Nanobody design against a putative quinol monooxygenase

The target was a putative quinol monooxygenase from Gammaproteobacteria, possibly one domain of it: MITLLAVLKAKPGQTDALRKVLQGLLLPTRQEPGNLDYALFQLRDAPDTFYMRESWRDQQALDEHIDQPYFQAFIGEMDSLLSLIHISEPTRLTDI

The starting nanobody, numbered sequentially along the chain: QVQLVESGGGLVQPGGSLRLSCVDSRSFFITIRMNWYRQAPGKERELVAALKNSRKTNYADSVKGRFTISRDNAKNTVYLQMRDLKPEDTAVYYCNLELLSRGEDDPWGQGTQVTVSS

Structure prediction before any mutation:
């Protein structure tokens, strides 16, 4: 099982466009057999900043997700919408 | 810090074969595309082979049909199988990963020398 946290920051003026694009990823992603969790968050105090919390069965499931036509379309839009994407494995609490 | 380590280069006669390996000793990354580049003395670095999401490949015309890029997901290793090597293939070969992340530099290896001489 692979657990991810993606932090995404919209370019100035692109918050609403980014939100719509990220919201459009939710249903198709959750329907992938290898997806175990896929949840979008927008920060109240920094509304240009979003988090995507994800869990995938394995690396193959994640690779198949990246290959999806709808995700490839998102990749093609990223540079116009985003100033930052940072992806990490969320904490094992014992590592902090 | 991510570090890519290339290996498998060396000296080979024309018509010979080599398999290059690129091992990723990563912390965590999501890869969009895996690339092999080469740079011959006095020339610009050129893309040789690309593998998108372990499925789609793209090759420079000069190597098409002779080189094969592949990935072993279990070992986090990218390969470049080179066959029917020619003197013009002599170069330093570099591995590069294009990541999903933005605001960070994509990682590069330090290169492995391939020399094809008669």
């Amino acid at each position: 099982m692979i657990t991810l946290l993606a932090v995404l920051k919209a370019k100035p003026g692109q918050t609403d466009a980014l939100r719509k694009v990220l919201q459009g990823l939710l249903l198709p992603t959750r329907q992938e057999p290898g997806n175990l969790d896929y949840a979008l968050f927008q920060l109240r105090d920094a509304p240009d900043t979003f988090y995507m919390r994800e869990s995938w069965r394995d690396q193959q499931a994640l690779d198949e997700h990246i290959d999806q036509p709808y995700f490839q379309a998102f990749i093609g839009e990223m540079d116009s919408l985003l100033s930052l994407i940072h992806i990490s494995e969320p904490t094992r609490l014992t590592d902090i | 810090q991510v570090q890519l380590v290339e290996s498998g280069g060396g000296l080979v006669q024309p018509g010979g074969s080599l398999r290059l390996s690129c091992v990723d000793s990563r912390s965590f990354f999501i890869t969009i595309r895996m690339n092999w580049y080469r740079q011959a003395p006095g020339k610009e670095r050129e893309l040789v082979a690309a593998l998108k999401n372990s499925r789609k490949t793209n090759y420079a015309d000069s190597v098409k049909g002779r080189f094969t890029i592949s990935r072993d997901n279990a070992k986090n290793t990218v390969y470049l199988q080179m066959r029917d090597l020619k003197p013009e293939d002599t170069a330093v070969y570099y591995c590069n990963l294009e990541l999903l992340s933005r605001g960070e530099d994509d990682p590069w290896g330090q290169g492995t020398q391939v020399t094809v001489s008669s």

All structures, and all calls on whether binding rose, fell or held, came from computation and were not measured.

1. The first design carried S101V in the nanobody's CDR3, where the serine only grazed target I85. Incorporating S101V was predicted to reduce affinity, so the starting nanobody remained the parent sequence. The variant could not be placed reliably on the target. Such a marginal contact does not explain that, though a branched side chain may have altered the loop's shape.

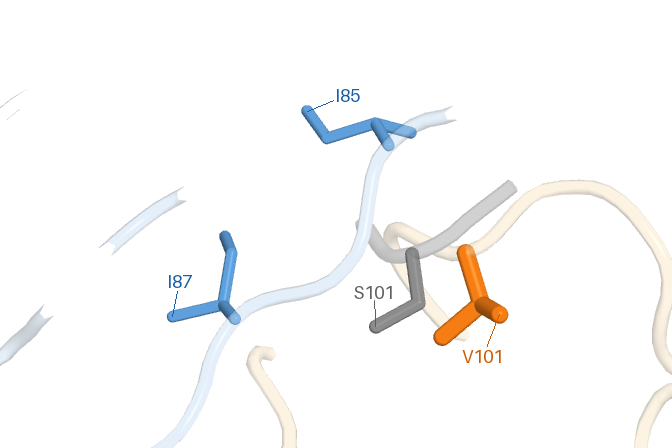
S101V near target I85 and I87, with the old side chain in gray, the new one in orange and target residues in blue. These views use one predicted model apiece and draw its polar contacts as dashes; the text counts only contacts that most of the models share.

2. Next came R55Y+R102W. R55 in CDR2 formed a salt bridge with target D67. R102 in CDR3 formed one with target D79, packed against L84 and I85, and made a backbone-to-backbone hydrogen bond with I85. Against the parent sequence, the computed outcome was negative for binding, and the pair was dropped. No dependable bound pose emerged. Both positions had exchanged a flexible, charged side chain for an aromatic one, and either could have been responsible.

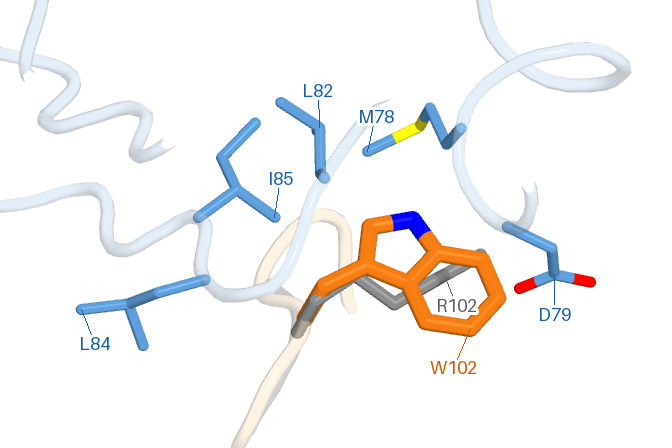
R102W with target M78, D79, L82, L84 and I85.

3. N53A+R102V changed the same CDR3 arginine along with N53 in CDR2, which lay against target D67 and hydrogen-bonded to it. Under these replacements the modelled interface became stronger, and this design became the parent sequence. A53 packed against target D63 and I66, while the neighboring S54 picked up a hydrogen bond to D67. V102 gave up the salt bridge and backbone bond but nestled among target M78, L82, L84 and I85. Binder I30 lost contact with target L62, and binder E104 lost its hydrogen bond to target H86. A compact nonpolar residue plausibly suited the greasy patch around position 102, although the credit could not be divided between the replacements.

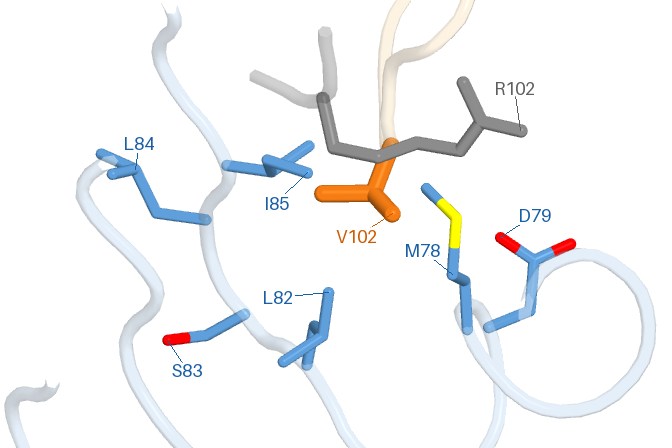
R102V with target M78, D79 and L82 through I85.

4. T31Y+L100I paired a CDR1 threonine that just brushed target I66 with a CDR3 leucine that packed against target F71, I75, M78, I85 and I87. The mutant's predicted binding was greatly diminished, and it was discarded. Its position on the target was uncertain. Isoleucine is as hydrophobic as leucine but branches closer to the backbone, which may have spoiled the fit. The much larger tyrosine was also a possible cause.

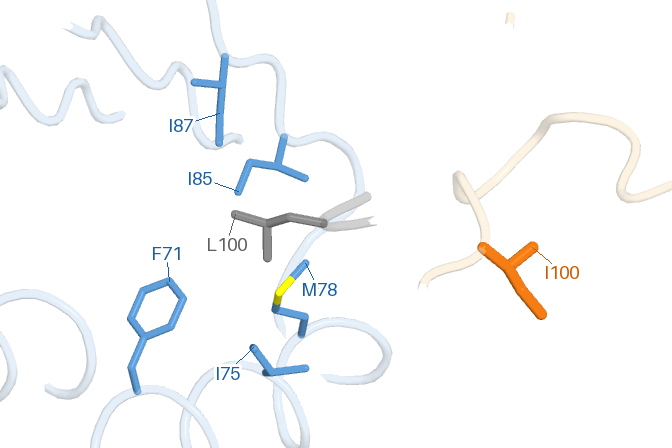
L100I laid onto the parent sequence's pose, with target F71, I75, M78, I85 and I87.

5. In I30T+S54F, the original CDR1 isoleucine rested on target I66 and I87, and the CDR2 serine hydrogen-bonded to target D67 through both backbone and side chain. The computed verdict was a large loss, leaving the parent sequence unchanged. No convincing complex formed. Threonine offered less nonpolar surface to the target's isoleucines, and phenylalanine had no hydroxyl for the aspartate, so either might have done the damage.

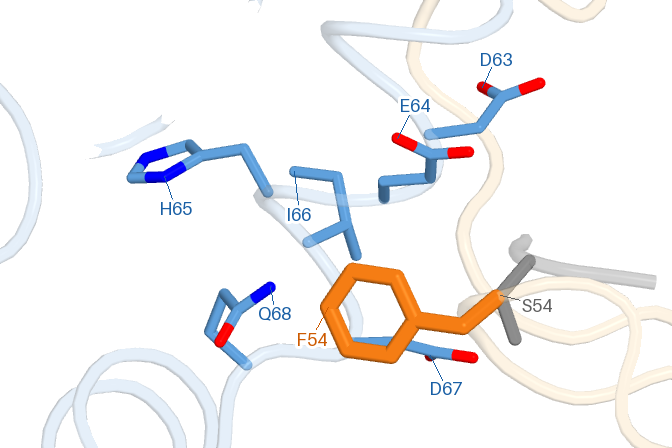
S54F laid onto the parent sequence's pose, with target D63 through Q68.

6. A53H was tried alone, at the CDR2 alanine that sat against target D63 and I66. Incorporating it was predicted to cut affinity sharply, so alanine stayed. The nanobody no longer had a well-defined pose. The likely reason was that CDR2 lay too close to the target helix here to accommodate a ring.

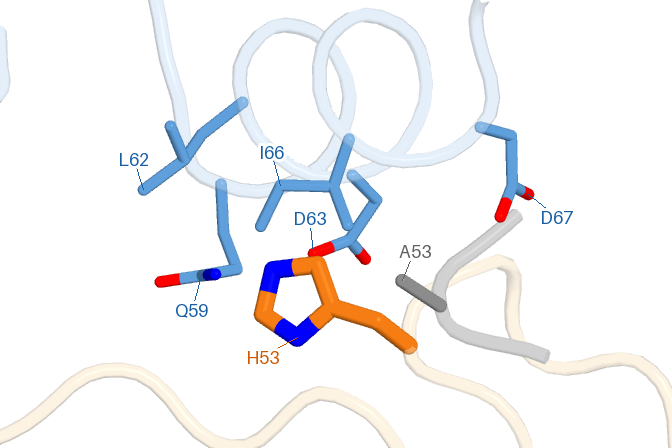
A53H with target Q59, L62, D63, I66 and D67.

7. I30T+L100W replaced the CDR1 contact with target I66 and I87 together with the CDR3 leucine in the hydrophobic patch around target F71 and M78. Relative to the parent sequence, the computed result was strongly negative for binding, and neither replacement was kept. The bound arrangement was unresolved. Tryptophan may have been too large for the patch, but I30T had also been part of design 5's loss and could have sufficed.

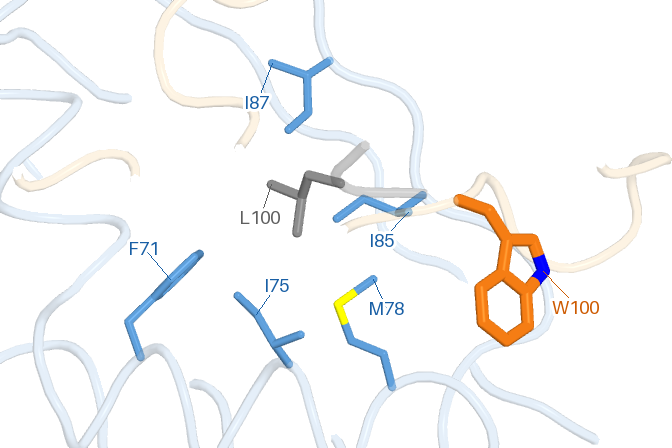
L100W laid onto the parent sequence's pose, with target F71, I75, M78, I85 and I87.

8. S54T+L100Q altered the serine bonded to target D67 and, again, the leucine lying between the target's helical F71, I75 and M78 and its strand residues I85 and I87. Under this pair the modelled interface became much weaker, and the parent sequence stood. No trustworthy pose was found. Glutamine would have put a polar amide among hydrocarbon side chains, which is usually costly. Threonine retained a hydroxyl, but its extra methyl group may have crowded the helix.

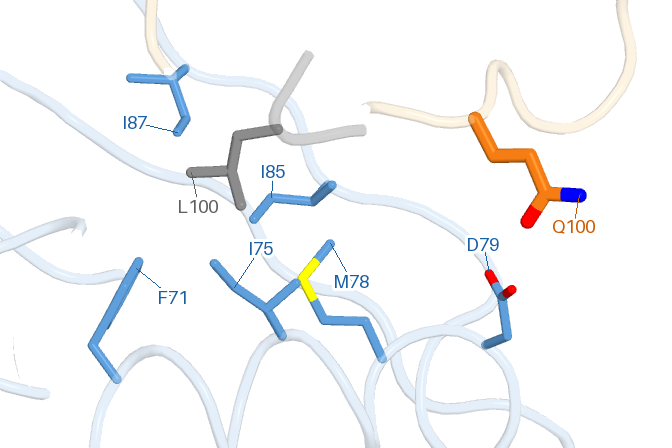
L100Q laid onto the parent sequence's pose, with target F71, I75, M78, D79, I85 and I87.

9. K52S changed a CDR2 lysine that leaned on target D67 without forming a salt bridge. The mutant showed enhanced predicted binding and took over as the parent sequence. S52 hydrogen-bonded to D67, the backbone of A53 now did too, and S54 reached target E64, while binder F28 lost its packing against target L4. The short serine probably let the loop settle around the carboxylate. Well-placed hydrogen bonds seemed to matter more here than a nearby positive charge.

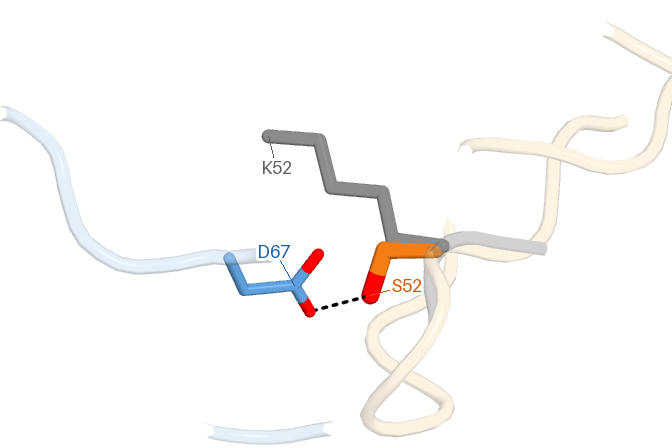
K52S with target D67.

10. I30E+S54L replaced the CDR1 isoleucine on target I66 and I87, and the CDR2 serine that now touched target E64 as well as bonding to D67. The verdict was a large predicted loss, and the design was set aside. It gave no reliable pose. Each replacement ran against the local chemistry, putting a charge against nonpolar residues and a hydrocarbon against acidic ones, so both were plausible causes.

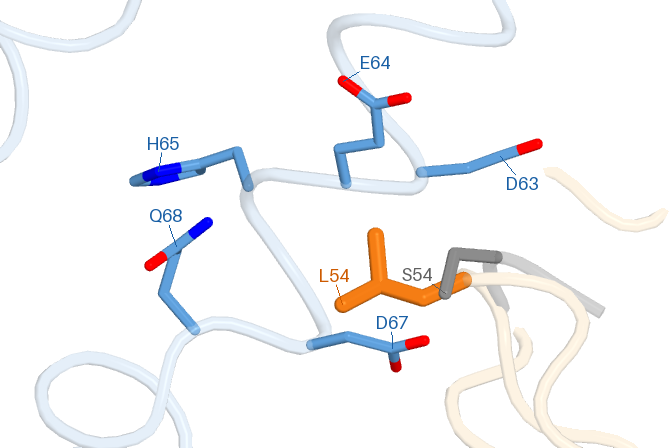
S54L laid onto the parent sequence's pose, with target D63, E64, H65, D67 and Q68.

11. A53F changed only the CDR2 alanine, which packed against target D63 and I66 and offered its backbone to D67. Incorporating A53F was expected to lower affinity greatly, and it was not retained. The model could not settle on a binding mode. Together with A53H, this suggested a shortage of space, since both a polar and a nonpolar ring had fared badly.

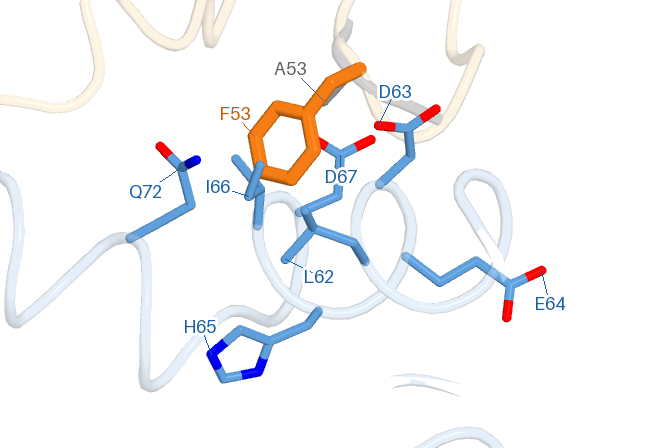
A53F laid onto the parent sequence's pose, with target L62 through D67 and Q72.

12. R55G+G103T involved two peripheral residues. R55 in CDR2 by now made only glancing contact with target D67, as did G103 in CDR3 with target D79. Compared with the parent sequence, the computed outcome was positive for binding, and both replacements were carried forward. G55 still only skimmed D67, and T103 lightly touched target S83 and L84. The clearer changes lay elsewhere: framework R71 regained a salt bridge with target D63 that the starting nanobody had made, L100 renewed its packing on I85, and V102 reached S83. One or both replacements may have helped the loops seat better.

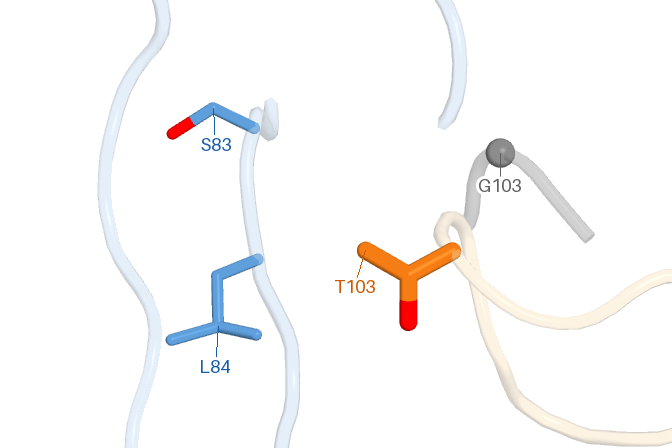
G103T with target S83 and L84.

13. R33T changed a CDR1 arginine with no persistent target contact. Under R33T the predicted interface became far weaker, so the arginine was kept. T33 made no lasting contact either, and the only loss was binder V102's packing against target S83. The contacts did not explain so large a drop, though R33 may have supported the nanobody's own loops.

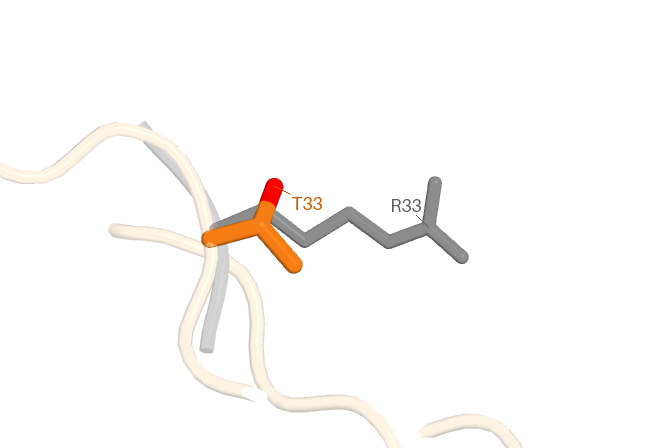
R33T, with no target residue close enough to be drawn.

14. L100F+S101L replaced adjacent CDR3 residues: the leucine in the target's hydrophobic patch and the serine that grazed target M78 and I85. Predicted binding was heavily diminished in this mutant, and the parent sequence was retained. No credible pose remained. The added bulk may have distorted the loop. Because S101V alone had already been unfavorable, the phenylalanine could not be singled out.

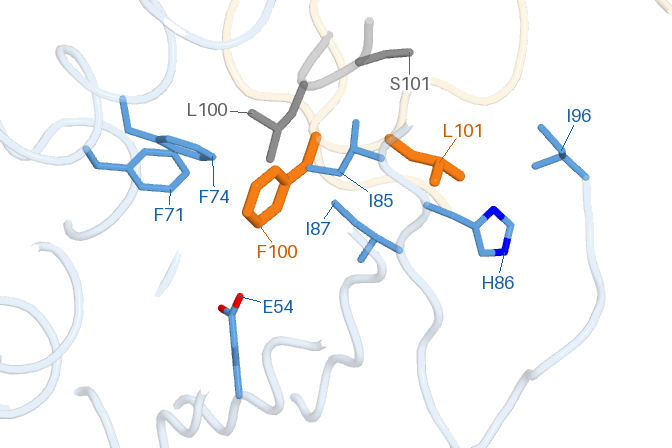
L100F+S101L with target E54, F71, F74, I85, H86, I87 and I96.

15. F28I+A53R combined a CDR1 phenylalanine that scarcely reached target I87 with the CDR2 alanine against target D63, I66 and D67. The computed verdict was a large loss, and the pair was rejected. I28 had no stable contact. R53 still packed against D63 and I66 and formed a salt bridge with D63, but its backbone bond to D67 was gone. Binder I30 also came off target I66 and I87, and L100 came off target F71. The long arginine may have propped the nanobody away from the surface, although F28I could have contributed.

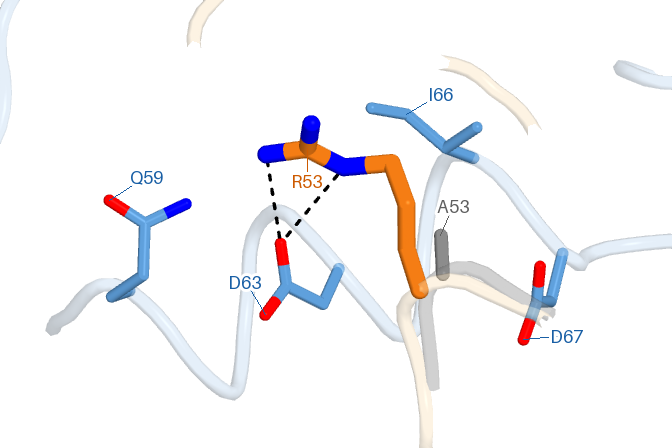
A53R with target Q59, D63, I66 and D67.

16. F28G+M34R changed two CDR1 residues, the phenylalanine at the edge of target I87 and a methionine with no sustained target contact. Incorporating the pair was predicted to boost affinity, and it became the parent sequence. G28 remained marginal and R34 did not engage the target, while S54 in CDR2 gained packing against target D63. These contacts explained little, so the benefit may have come indirectly through loop shape.

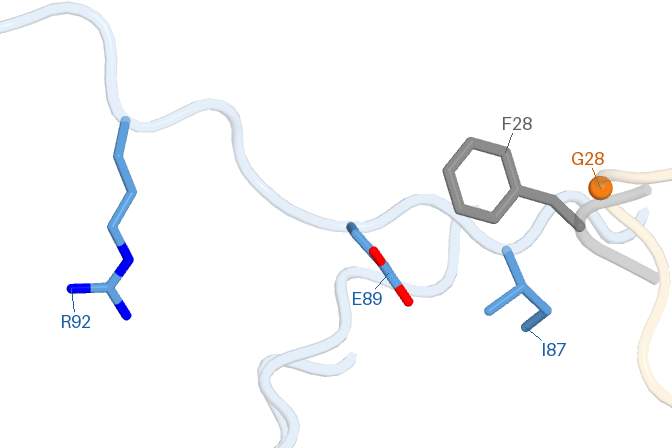
F28G with target I87, E89 and R92.

Design 16 was the best overall, carrying F28G+M34R+K52S+N53A+R55G+R102V+G103T. It had a confidently modelled interface and far better predicted binding than the starting nanobody.

Its sequence was: QVQLVESGGGLVQPGGSLRLSCVDSRSGFITIRRNWYRQAPGKERELVAALSASGKTNYADSVKGRFTISRDNAKNTVYLQMRDLKPEDTAVYYCNLELLSVTEDDPWGQGTQVTVSS

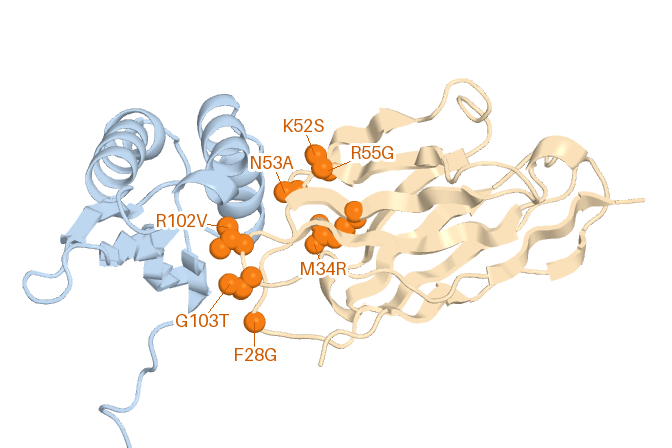
The final complex, with the target in pale blue, the binder in pale orange and side chains that differ from the start as orange spheres.

On the target's acidic helix, the predictions favored small CDR2 residues that could approach closely: hydroxyls at binder positions 52 and 54 to hydrogen-bond with target D67, and alanine at 53 against D63 and I66, with backbone bonds from 53 and 54 also holding D67. Framework R71 supplied a salt bridge to D63. On the neighboring hydrophobic surface they favored aliphatic side chains: binder I30 on target I66 and I87, I32 on I75, L100 among F71, I75, M78, I85 and I87, and V102 against M78, L82, S83 and L84.

The predictions argued against rings at binder position 53, valine at 101 and threonine in place of R33. Designs with polar residues at 30, larger residues at 54 or anything but leucine at 100 also fared badly, though always with a second replacement present. Overall, they favored a close fit with matching polarity over extra bulk or additional salt bridges.